Engineer: How does a small helical binder grip a site where flexible, positively charged side chains surround aromatic rings and glycine-containing loops? The target is the VHS domain of LAS seventeen-binding protein 5 from Saccharomyces cerevisiae.

The target sequence is: TIFRIVSSRDYTLEVELAPLIQLIKADHNDYNYTVNQEEAARALRKKIKYGNRLQQSRTLDLLDLFISQGVKFTVMYNDDKLLQRLRGMATNSENSGSGEKYEPRIIKKCAAYAISWLNYITQNNLENARAYSGLYQLGQTVKQRYS

The starting minibinder, 84 residues long, is: GDFSDEDIEDFKEFIEDIIKEAKEVYGLNDPEIIRRLIQLASRASQYSPERSQEIARSLLGIFHGGDPNAAFKLRKELKRILDS

Backbone model:
């Protein structure tokens, strides 16, 4: 589902967002909610690592839409592999899975989002919320890299 | 070399995504292509980081290039990768 949404311009992210969020929430089943977040983080990370420019761009947009809707996907936002990939892209310190450098526009977009998420966390006094601890650290790292 | 267990798993997952993309997006349900992709995934731990990057680049180029001959190129490339 994430794969199809980020792989085609035929999907409008805003239209697909609410059904996707409800699917992940799994009618509040705690086990499925955790598993679905892990699978979503895995799908997002894979498209950052191995996606083409469109897929990478749309994956960043989708993640930002989750965060901007205020959904506290604690497991997804704290997935170490996803965070490492976002950091590597945003700081231009890692190449994609094909060994190629990420395109500069995608690097800048990822960095801008990481800083935007940090600002969101700070402005809403969410520094101590468990859901945002990984994103907070990501934003600080990216901000310092470019200071 | 430097290919961690995590990197091997990521490469296996990439191949699995190629199988899904081939079936669902491009309609490539050739059993031989699928079998060779599964075989490639099973060999993930045998490849150097550089070799896995070459394989990923080649497969991505086939799908992301929009080539109408993608099925033929994929079959040919998988044979070369697995025979080498």
């Amino acid at each position: 589902t994430i794969f199809r949404i980020v792989s085609s311009r035929d999907y409008t992210l805003e239209v697909e967002l609410a059904p996707l969020i409800q699917l992940i929430k799994a009618d509040h089943n705690d086990y499925n909610y955790t598993v679905n977040q892990e699978e979503a983080a895995r799908a997002l990370r894979k498209k950052i690592k191995y996606g083409n420019r469109l897929q990478q761009s749309r994956t960043l947009d989708l993640l930002d839409l989750f965060i901007s809707q205020g959904v506290k996907f604690t497991v997804m936002y704290n997935d170490d592999k996803l965070l490492q990939r976002l950091r590597g892209m945003a700081t231009n310190s890692e190449n994609s899975g094909s060994g190629e450098k990420y395109e500069p526009r995608i690097i800048k977009k990822c960095a801008a989002y990481a800083i935007s998420w940090l600002n969101y966390i700070t402005q809403n006094n969410l520094e101590n919320a468990r859901a945002y601890s990984g994103l907070y650290q990501l934003g600080q790292t990216v901000k310092q890299r470019y200071s | 070399g430097d290919f961690s267990d995590e990197d091997i798993e990521d490469f296996k997952e990439f191949i699995e995504d190629i199988i899904k993309e081939a079936k669902e997006v491009y309609g490539l349900n050739d059993p031989e292509i699928i079998r060779r992709l599964i075989q490639l995934a099973s060999r993930a731990s045998q490849y150097s980081p550089e070799r896995s990057q070459e394989i990923a680049r080649s497969l991505l180029g086939i799908f992301h290039g929009g080539d109408p001959n993608a099925a033929f190129k994929l079959r040919k490339e998988l044979k070369r990768i697995l025979d080498s």

Analyst: A binder has to repay the cost of stripping water from whichever charged and polar groups it covers. Every structure and binding effect here is predicted by a model, not measured.

Engineer: What do the binder edits D10E, E21M and H64S do?

Analyst: The mutant comes out behind in the prediction, so the start remains the reference. Helix 1 has one acid lengthened and another removed, while helix 3 loses a histidine. Neither design docks reliably, so contacts cannot explain the result.

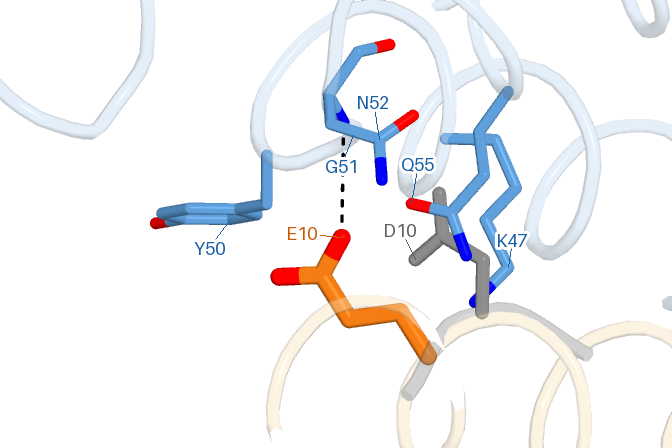
D10E is shown near target K47, Y50 and N52, with the old binder overlaid on the new pose, the old side chain gray, the new one orange and target residues blue. Only one of the repeated predictions is pictured each time, with dashes for its possible hydrogen bonds; only those that persist from model to model count as bonds in the text.

Engineer: And D17F with K20E, in helix 1?

Analyst: Predicted affinity is far higher, and this becomes the reference. Where placement was uncertain, F17 now nestles among target F3, K46, K47 and Y50, while E20 lies against target F3 and forms a salt bridge with K46. The ring plausibly suits the aromatics and lysine stems, and the acid suits the positive charge, but their contributions are not separated.

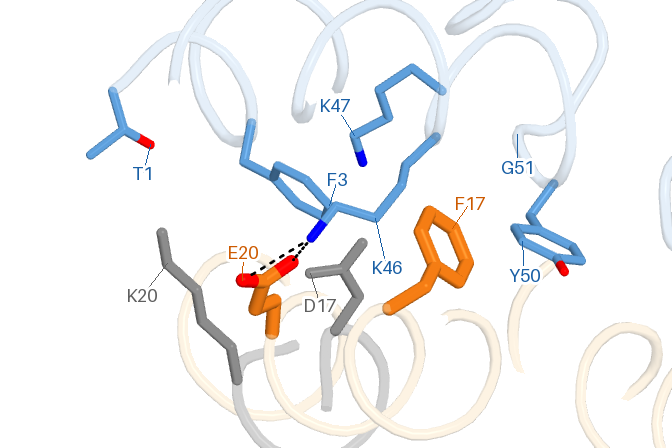
D17F and K20E appear with target F3, K46, K47 and Y50.

Engineer: How about D10R and H64N?

Analyst: That pair is predicted to bind far more weakly. D10 grazes target K49 and Y50, and R10 only Y50. H64 hydrogen-bonds to the target's Y50 backbone and rests against N52, whereas N64 just brushes N52. Either the lost bond or added positive charge near a basic surface could contribute.

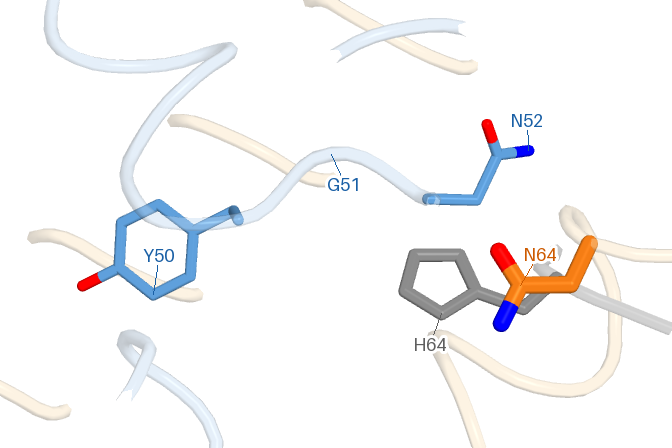
H64N is drawn beside target Y50, G51 and N52.

Engineer: What happens with F14E and V25A, both in helix 1?

Analyst: The mutant falls far behind in the prediction. E14 still meets target Y50, but A25 loses the valine's contact with target S7. The binder shifts, and its E20 bridge to target K46 breaks. Both edits remove nonpolar surface that may help seat the helix.

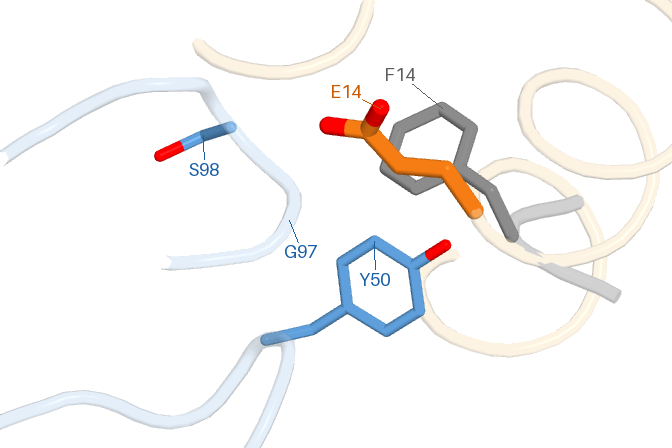
F14E is shown with target Y50, G97 and S98.

Engineer: And L60E alone, in helix 3?

Analyst: Predicted affinity is much lower. L60 sits against target Y50 and S98, while E60 finds no lasting partner and the binder moves. Despite the site's positive charge, this spot seems to need a nonpolar side chain.

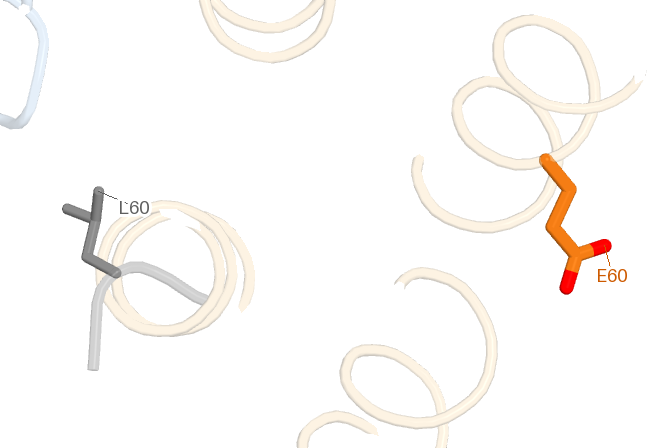
L60E is shown with the old binder overlaid on the new pose and no target residue close enough to draw.

Engineer: What about H64L?

Analyst: It is predicted to bind much more weakly. Leucine's side chain cannot make histidine's hydrogen bond to the target's Y50 backbone. That may matter, though the mutant's placement is too uncertain to read new contacts.

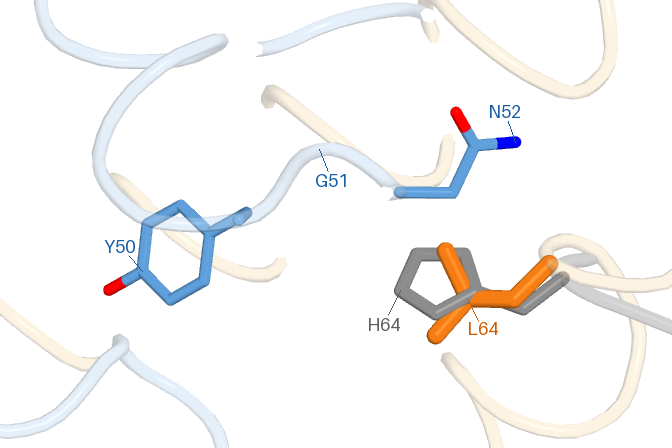
H64L appears near target Y50, G51 and N52.

Engineer: How do F17E, E21M and L60M fare together?

Analyst: They come out far behind in the prediction. E17 replaces the ring's packing with salt bridges to target K46 and K47, but lies near the binder's own negative D10. M21 gives up a bridge to target K47 and a hydrogen bond to Q55, while M60 keeps the leucine's partners. The binder shifts, and its E16 and E20 lose their bridges to target K46. The new ion pairs apparently cannot cover these combined losses.

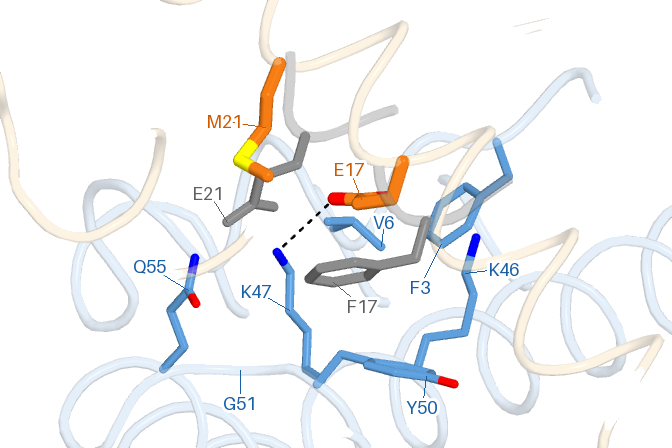
F17E and E21M are drawn with target F3, K46, K47, Y50 and Q55.

Engineer: And G1N with F17Y?

Analyst: Predicted affinity is lower. Position 1, in a loop, has no stable target contact either way. Y17 keeps the phenylalanine's neighbors and adds a hydrogen bond to target K47, but binder R57 and L60 lose contacts with target S98. Accommodating the hydroxyl may disturb the fit, although that edit is not isolated.

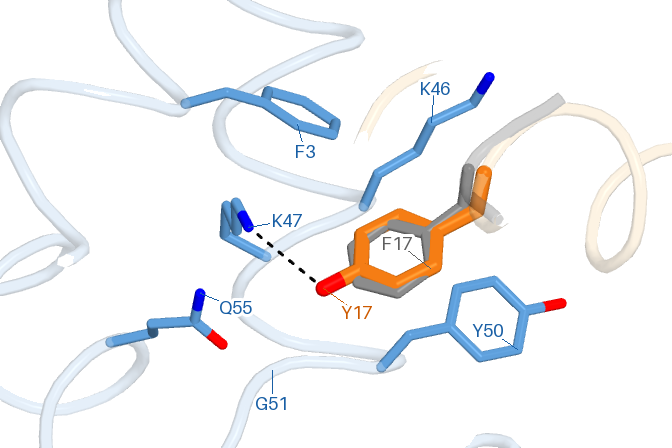
F17Y is shown among target F3, K46, K47 and Y50.

Engineer: What do I34T and R36K in helix 2 do, along with A70M in helix 4?

Analyst: This mutant comes out slightly ahead in the prediction, and all three edits join the reference. None of these positions steadily touches the target before or after, so contacts leave the small gain unexplained.

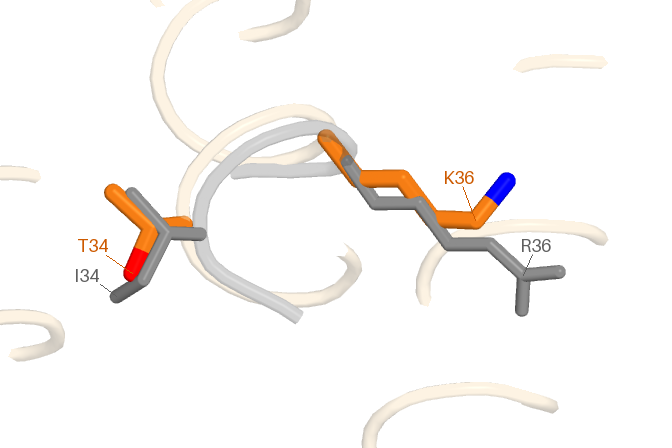
I34T and R36K are shown with no target residue within drawing range.

Engineer: How about F14V and R57T?

Analyst: The pair is predicted to bind more weakly. V14 still contacts target Y50. In helix 3, R57 only skims target S98 and E100, whereas T57 hydrogen-bonds to the S98 backbone. Salt bridges from binder D10 and E13 also change partners. The smaller side chain at 14 might cover the tyrosine less well, but either edit could be responsible.

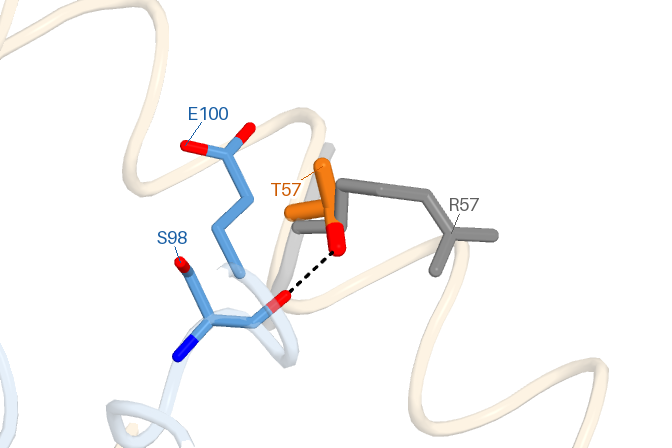
R57T appears beside target S98 and E100.

Engineer: And F17L by itself?

Analyst: Predicted affinity is about the same, so the reference keeps F17. Leucine retains target F3, K46 and Y50 but misses K47, while binder D10 gains polar contacts. This suggests that hydrophobic bulk matters more here than aromaticity.

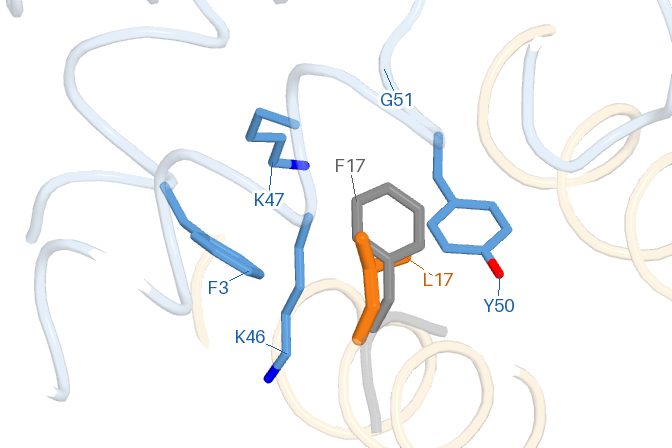
F17L is drawn among target F3, K46, K47 and Y50.

Engineer: What happens with R57H and H64N?

Analyst: The mutant comes out roughly level in the prediction, and the reference stands. H57 turns glancing contacts into packing against target S98 and E100, with a hydrogen bond to E100. N64 again loses the bond to the target's Y50 backbone. One edit may offset the other, or asparagine may simply be tolerated, so the earlier drop with D10R cannot be pinned on H64N.

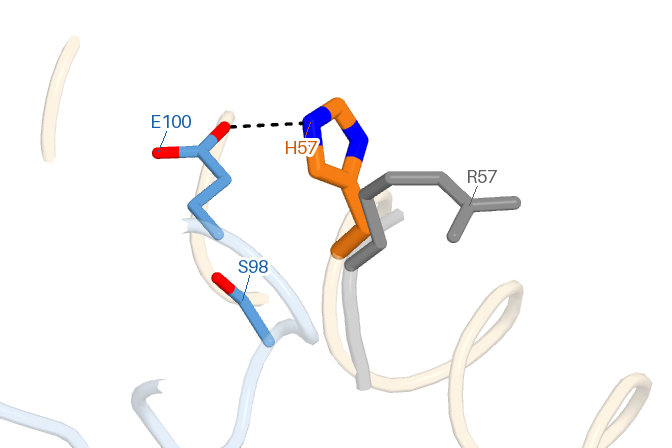
R57H is shown with target S98 and E100.

Engineer: And H64E?

Analyst: Predicted affinity is far lower. E64 keeps neither of histidine's contacts with target Y50 and N52, and the binder shifts. A likely reason is that a carboxylate is costly to pull from water and cannot donate a hydrogen bond to a backbone carbonyl.

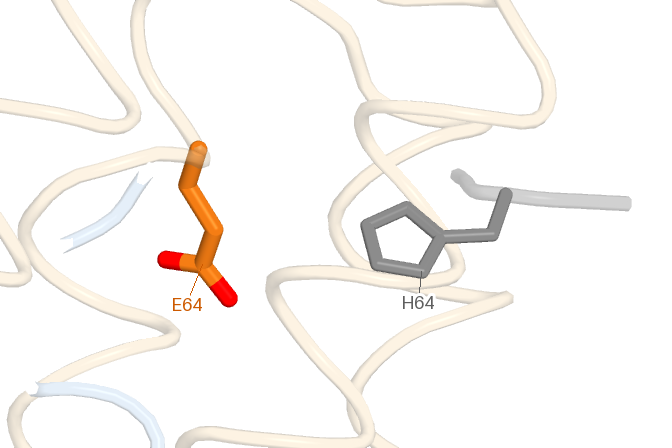
H64E is shown with the old binder superposed on the new pose and no target residue near enough to include.

Engineer: What does Q53T do, in helix 3?

Analyst: It is predicted to bind more tightly and becomes the reference. Q53 lies against the target loop at S98 and G99, while T53 only brushes G97, S98 and G99. A shorter side chain may let the helix settle beside that loop, but the contacts alone do not explain the gain.

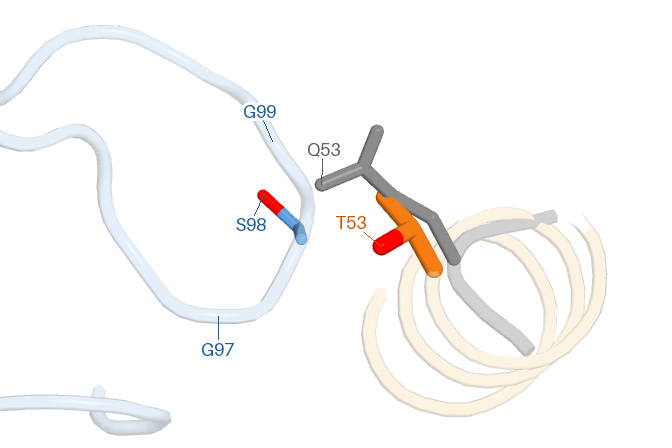
Q53T appears next to target G97, S98 and G99.

Engineer: How does L60W fare?

Analyst: It lands far behind in the prediction. W60 keeps target S98 and hydrogen-bonds to the Y50 backbone, but loses the leucine's packing against Y50. Binder D10 and E13 lose bridges to target K81 and R42, and binder F17 parts from target K46. The indole is probably too bulky for this space.

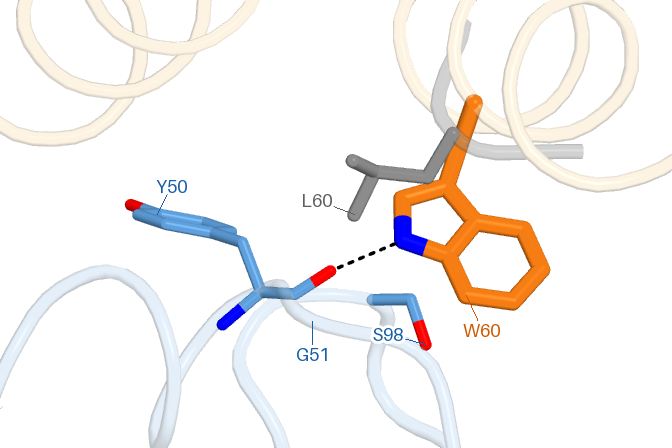
L60W is drawn with target Y50, G51 and S98.

Engineer: Which design is best overall?

Analyst: The one carrying D17F, K20E, I34T, R36K, Q53T and A70M. It has a confidently modelled interface and far higher predicted affinity than the start.

Its sequence is: GDFSDEDIEDFKEFIEFIIEEAKEVYGLNDPEITRKLIQLASRASQYSPERSTEIARSLLGIFHGGDPNMAFKLRKELKRILDS

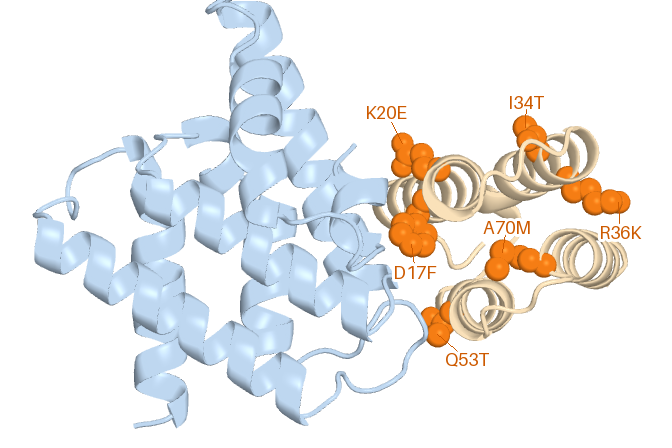
The final complex shows the target in pale blue and the binder in pale orange, with side chains that differ from the start as orange spheres.

Engineer: So what does this target want from a binder?

Analyst: The predictions favor a hydrophobic center edged with acids. On helix 1, phenylalanine or leucine at 17 fits between target F3, K46 and Y50, with binder F14 against target Y50 and binder V25 against target S7. Around them, binder D10 pairs with target K81, and likewise E13 with R42 and R45, E16 and E20 with K46, E21 with K47, and E24 with R4.

On helix 3, they favor threonine over glutamine at 53, leucine at 60 and histidine at 64, where asparagine is tolerated alongside H57. Binder R57 reaches the target's S98 backbone. They disfavor glutamate or tryptophan at 60, leucine or glutamate at 64 and, judging only from combined edits, acids at 14 or 17. An added hydrogen bond or salt bridge is not expected to help if it unsettles the central packing.